Mutating a minibinder against coenzyme PQQ synthesis D

The surface this binder covers on coenzyme PQQ synthesis D, from Desulfovibrionaceae, is a set of helices beside an exposed strand, with hydrophobic side chains lying among acidic and basic ones.

The target sequence: MKLFKKKTKIAAPADRHAALAFVPVIPEGIRQSHETGGCVRLHYAAAPGRLAALVRGAAPVPRTLELDELGTAVWMLIDGRRPVSGIAQALAQRYKLHQSEAELSVSAFLRQLGRRGLIVLREP

The starting minibinder, 92 residues long: MSEEERRKVKLRIYVKDEPEISGELDGISLEEALEVGERVVKINKSFIKNKPPEEAEFYSPNNLRKVVEYEGEVYLFIFEEFKEYIEELIKQ

In silico complex, binder last:
Amino acid sequence: MKLFKKKTKIAAPADRHAALAFVPVIPEGIRQSHETGGCVRLHYAAAPGRLAALVRGAAPVPRTLELDELGTAVWMLIDGRRPVSGIAQALAQRYKLHQSEAELSVSAFLRQLGRRGLIVLREP
Amino acid sequence: MSEEERRKVKLRIYVKDEPEISGELDGISLEEALEVGERVVKINKSFIKNKPPEEAEFYSPNNLRKVVEYEGEVYLFIFEEFKEYIEELIKQ
Repeated sequence: MKLFKKKTKIAAPADRHAALAFVPVIPEGIRQSHETGGCVRLHYAAAPGRLAALVRGAAPVPRTLELDELGTAVWMLIDGRRPVSGIAQALAQRYKLHQSEAELSVSAFLRQLGRRGLIVLREP
Repeated sequence: MSEEERRKVKLRIYVKDEPEISGELDGISLEEALEVGERVVKINKSFIKNKPPEEAEFYSPNNLRKVVEYEGEVYLFIFEEFKEYIEELIKQ
């Protein structure tokens, strides 16, 4: 039974469900602000594009991530103690989502935040 | 009237240039599992208002869906513009 071991795109999911127990943490020094409507704006640094790197070197470029209502709700639930599953549960209750929809959607969103350095996932 | 067979469905969502979104749904019909998958795609078009143009394309509403039974398990694949990859997976 080698299917899941060799099919990297399909066989990886078992560890993703274990990741629901991980705890997202906001690194020290992350800057945020609130828009007039209460939605959160996050400031991060991105790797420069290839042309910019050739001209300027590899200095990071400042960027702003503007969250909508759902993104803001998830962000405000990140307290460094609550696992991903708990965030998904709270979101599902508040917005009357199916638990599976919330778990899948929150996990994908947190991965987007992690790629930008806005969170890290810690084992429980 | 609509007593659809409830089963365990392994959901796999593939979007070009993004990691797989995957999960397991138990006690669910295939039609309900499709609705969950489509809702997850719609929800993931949200969260971030100012997505870069490259990322905005990843949330196209154009979905491909495939149901596969393999070794007694049911897989539901939802794909956006990823046909060749899916054909290779199904060749198993």

Every structure and outcome here comes from computational prediction, and none from an assay. Each mutant is made from the best binder so far, the template, and compared with it.

Is the F47L, N50H, Y85K mutant worse at binding than the starting template?

Prediction: Yes, far worse. In the template, F47 rests against target L70, G71, S105 and F109, while N50 hydrogen-bonds to the backbone of target T64 and E66. The mutant cannot be placed reliably. Since Y85 has no lasting contact, the two loop mutations are the likelier culprits.

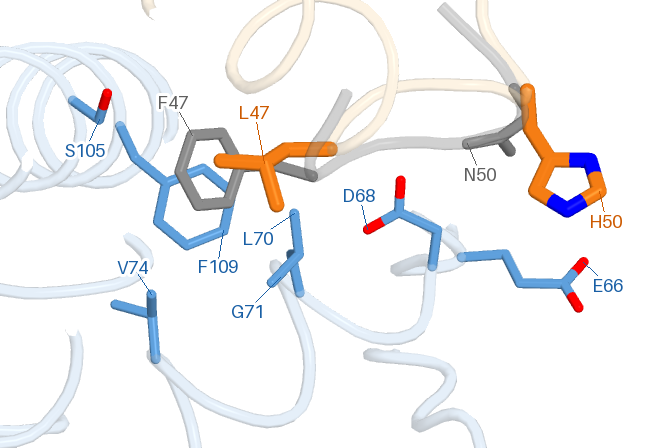
F47L and N50H near target E66, D68, L70 and F109, with old side chains gray, new ones orange and target residues blue. Dashes in these pictures mark polar contacts in a single prediction; the text follows the consensus of the predictions, so the two can differ.

How do I43M, L76I and I78K look for binding?

Prediction: Promising, as binding improves, and this becomes the template. The binder shifts. Its helix residue M43 keeps target S105 and adds L70, perhaps because methionine reaches farther than isoleucine. Binder I76 newly meets target I10, while position 78 stays uninvolved. No single mutation can claim the gain.

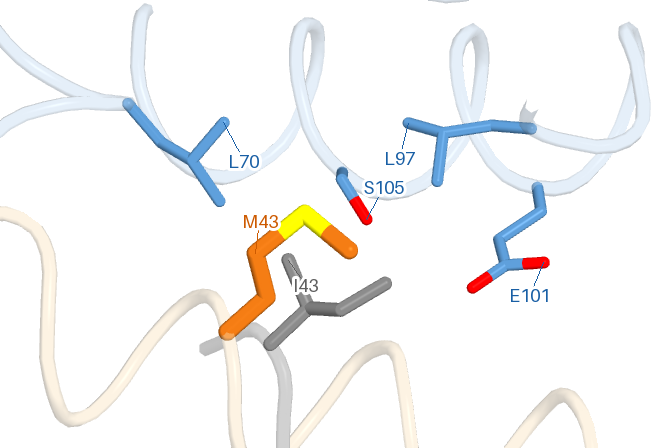
I43M with target L70, L97, E101 and S105.

Can F47L, N50I and Y75V be regarded as beneficial for engaging the target?

Prediction: No, they are highly detrimental. No dependable bound arrangement emerges. Binder Y75 has no steady partner here, so suspicion returns to the loop: leucine offers less surface than the F47 ring, and isoleucine cannot make the side-chain hydrogen bonds of N50.

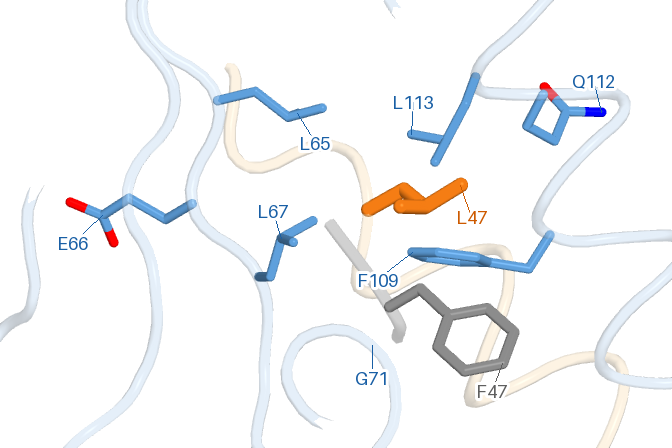
F47L with target L65, L67, G71 and F109.

Do N44T, V67I and F77R make this binder stickier?

Prediction: No, less sticky. Helix residue N44 hydrogen-bonds to target Q112 and the backbone of S105 and F109, whereas T44, possibly too short, only grazes target A108 and Q112. On the binder's strands, position 67 loses target I10 and position 77 its faint contact with target L3.

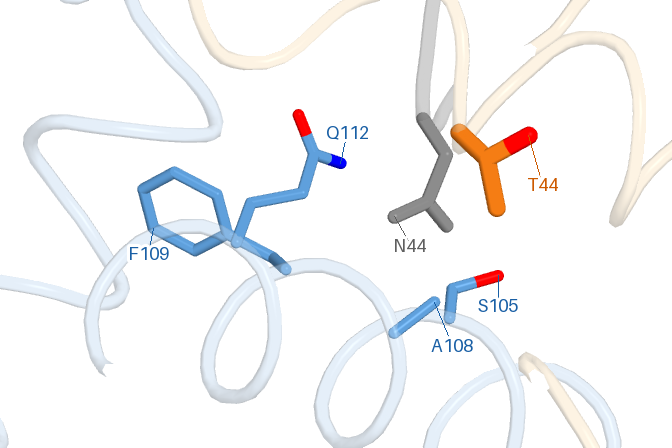
N44T with target S105, A108, F109 and Q112.

What do S46G, N50P and Y75E do to binding?

Prediction: They impair it severely. The template's S46 hydrogen-bonds to target D68, and its N50 to the target strand, while Y75 has no regular partner. Neither glycine nor proline has a side chain for such bonds, and both may reshape the loop, which could explain why the complex becomes uncertain.

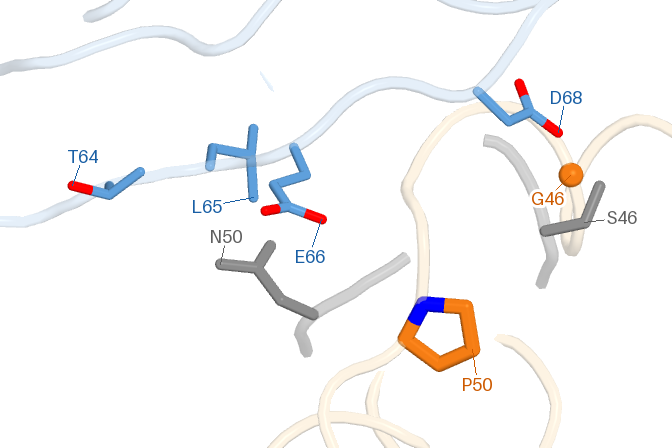
N50P and S46G with target T64, L65, E66 and D68.

Is the R12I, Y14W, F58Y mutant worse at binding than the template?

Prediction: No, it is far better, and it is carried forward. The mutated sites hardly explain why: strand position 12 still brushes target P13, position 14 loses target I10, and loop position 58 stops grazing target R115. The benefit may be indirect, as binder I21 gains target R111 and binder M43 gains target L97.

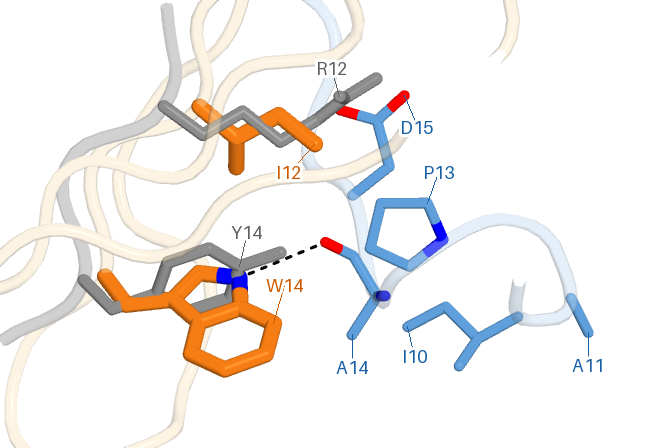
R12I and Y14W with target I10, A11 and P13.

How do P19Q, M43Q and K49Y look for binding?

Prediction: Poor; binding deteriorates sharply. The template's P19 backbone bonds to target R16, its M43 lies against target L70 and L97, and its K49 forms a salt bridge with target E35. The mutant finds no convincing fit, plausibly because glutamine is polar beside the leucines and tyrosine lacks lysine's charge.

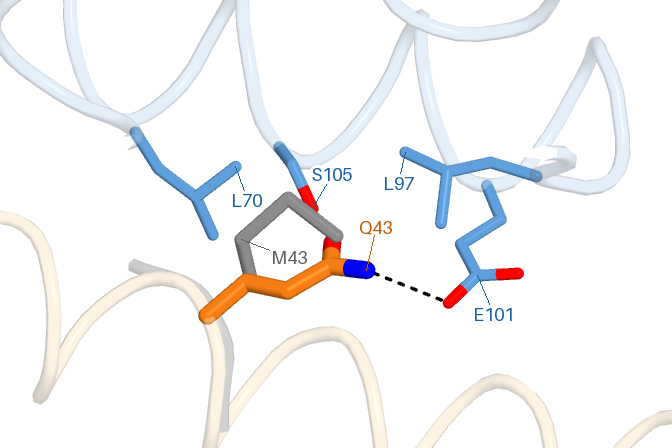
M43Q with target L70, L97, E101 and S105.

Can E20K, R39S and N44Y be considered beneficial for engaging the target?

Prediction: No, they are strongly detrimental. The binder's placement becomes doubtful. Serine cannot replace the salt bridge from R39 to target E101, K20 may be repelled by target R16 and R111, and tyrosine adds bulk where N44 now only skims target S105. Any of these could contribute.

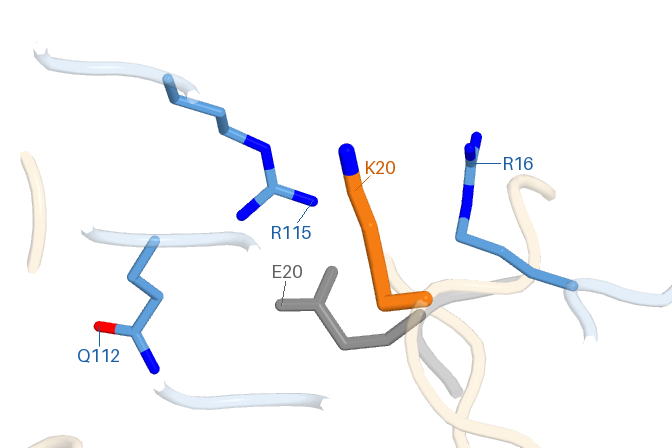
E20K, laid onto the template's pose, with target R16, Q112 and R115.

Does E4S make this binder stickier to the target?

Prediction: No, much less sticky. Neither glutamate nor serine at this loop position holds on to the target. Elsewhere, binder I21 loses target R111 and binder M43 gains target E101, but the contacts do not explain so large a drop.

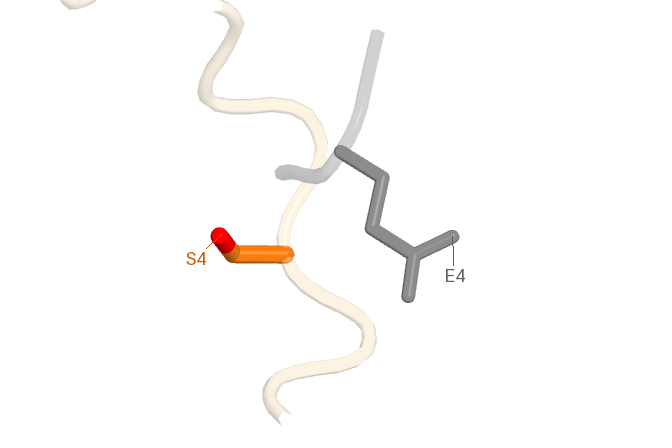
E4S, with the template laid onto the mutant's pose and no target residue close enough to draw.

What do V36D, R39K and V40I do to binding?

Prediction: They greatly impair it. Along the binder's helix, K39 preserves the salt bridge to target E101, and I40 keeps target L104 while adding E101. But D36 puts a negative charge beside that same glutamate, where valine sits in the template. Repulsion is the likeliest cause.

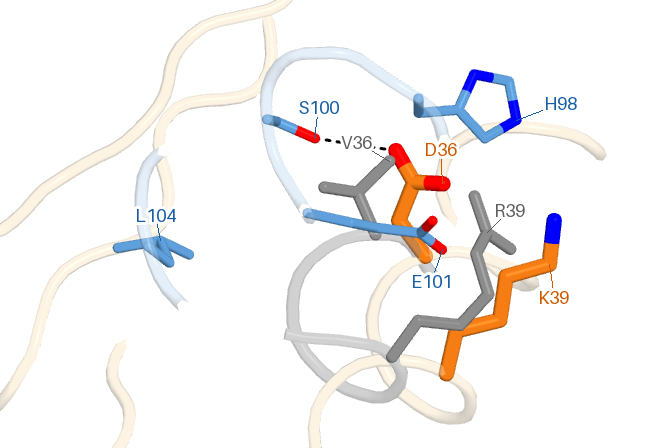
R39K and V36D with target H98, S100, E101 and L104.

Is the V40H, M43K, I48M mutant worse at binding than the template?

Prediction: Yes, much worse. All three original residues make hydrophobic contacts: V40 with target L104, M43 with target L70 and L97, and I48 with target L65 and F109. The mutant has no trustworthy docking, perhaps because burying polar histidine and charged lysine against leucines is costly.

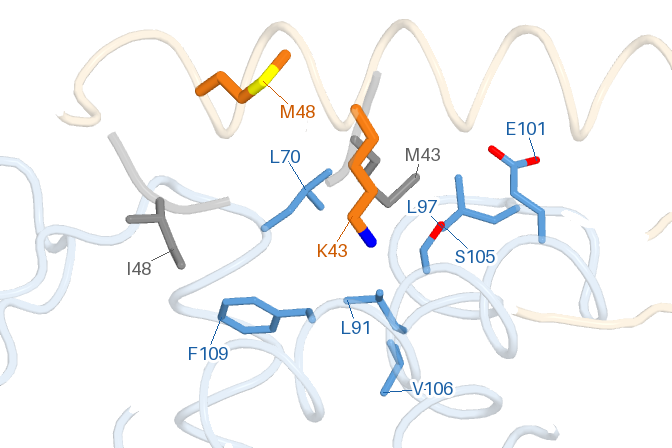
I48M and M43K, laid onto the template's pose, with target L70, L97, S105 and F109.

How do N44F, I48F and K51R look for binding?

Prediction: Poor; binding falls steeply. Yet F44 gains target A108 and Q112, and F48 adds target L67 and L113, while position 51 loses only a glancing contact with target Q112. The rings may disturb the wider fit, since binder I21, N50 and V74 all lose packing.

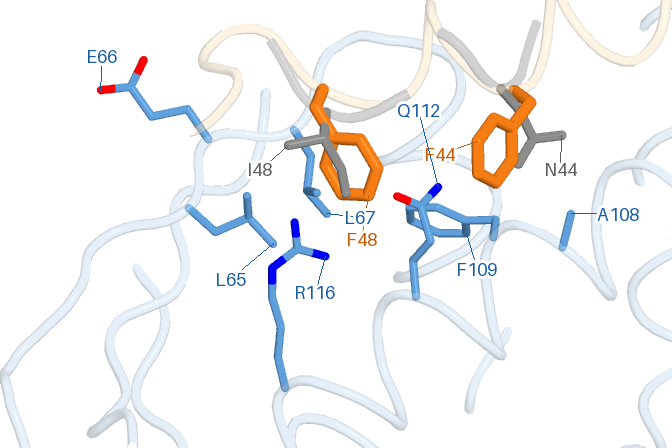
I48F and N44F with target L65, L67, A108, F109 and Q112.

Can S29T be regarded as beneficial for engaging the target?

Prediction: Yes, highly beneficial, and this mutant becomes the template. Neither residue at this strand position keeps contact with the target. Threonine generally suits strands and may subtly adjust the fold. Binder Y58 now leans on and hydrogen-bonds to target Q112, though the connection is uncertain.

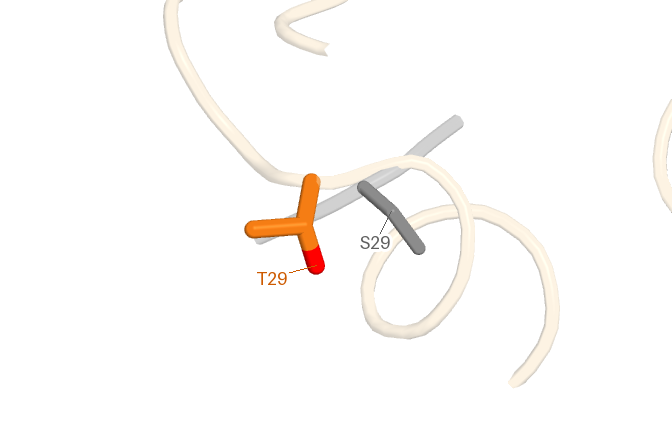
S29T, with the template laid onto the mutant's pose and no target residue close enough to draw.

Does E18N make this binder stickier?

Prediction: No, about equally sticky, so the template stays. The salt bridge from loop residue E18 to target R111 becomes a hydrogen bond, with packing retained. A neutral polar partner seems sufficient here, even though binder E20 also loses its bridge to that arginine.

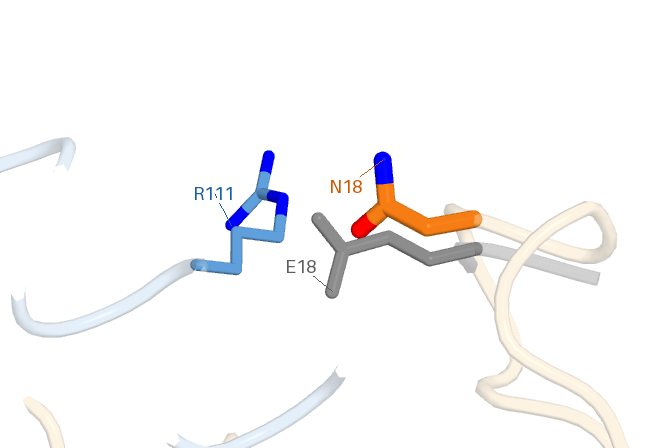
E18N with target R111.

What do E18A, E69G and Y75N do to binding?

Prediction: They impair it badly. Position 18 loses target R111, strand position 75 loses target K5, and position 69 remains out of contact. The binder shifts, and its I12, I13 and E20 lose partners too. Alanine's lack of a polar group may matter, as may glycine loosening a strand.

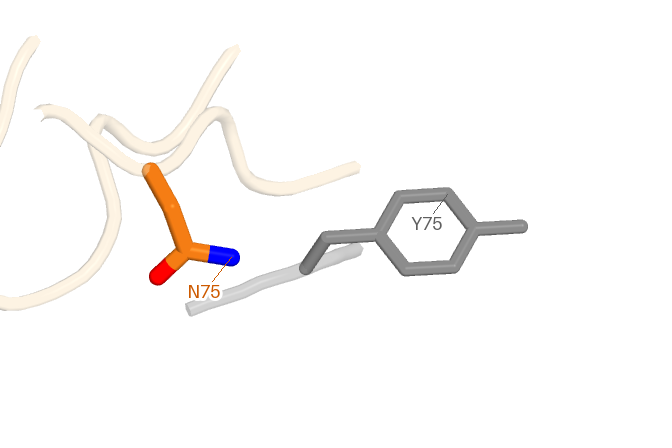
Y75N, with the template laid onto the mutant's pose and no target residue close enough to draw.

Is the E24A, V36D, E73K mutant worse at binding than the template?

Prediction: Yes, far worse. No credible complex results. E24 bonds to target S100 through its backbone, which alanine could also do, and E73 has no stable contact. That again points to aspartate beside target E101, although V36D is never tested alone.

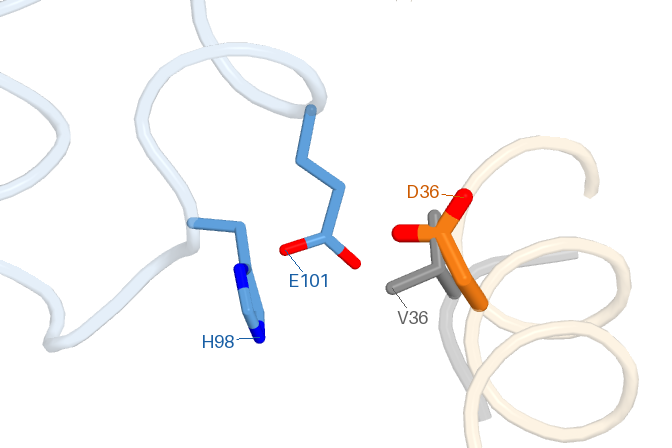
V36D with target H98 and E101.

The best design overall is the S29T mutant, which also inherits R12I, Y14W, I43M, F58Y, L76I and I78K. It is predicted to bind far better than the start, with a confidently modelled interface.

Its sequence: MSEEERRKVKLIIWVKDEPEISGELDGITLEEALEVGERVVKMNKSFIKNKPPEEAEYYSPNNLRKVVEYEGEVYIFKFEEFKEYIEELIKQ

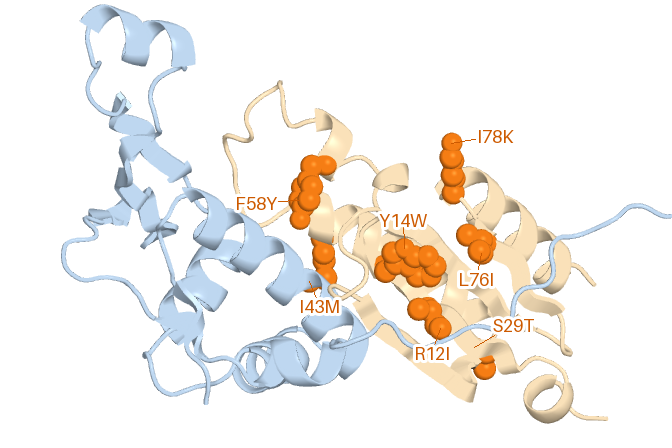
The whole final complex, target pale blue and binder pale orange, with side chains that differ from the start as orange spheres.

What, then, does this target want? The predictions favor a binder loop with aromatic F47 and moderately sized, hydrophobic I48 against target F109, positive K49 by target E35, and N50 hydrogen-bonding to the target strand. On the binder's helix, they favor nonpolar V36, V40 and M43, the last reaching target L70 and L97, and a positive residue at 39 facing target E101. Acidic or polar side chains at binder positions 18, 20, 55 and 58 suit target R111, Q112, R115 and R116.

The predictions argue against a negative charge at binder position 36, polar residues at 40 and 43, extra bulk at 44 and 48, and replacing F47 or N50, though these warnings all come from combined mutations. They also favor checking positions away from the interface, since E4S and S29T each change predicted binding greatly, in opposite directions.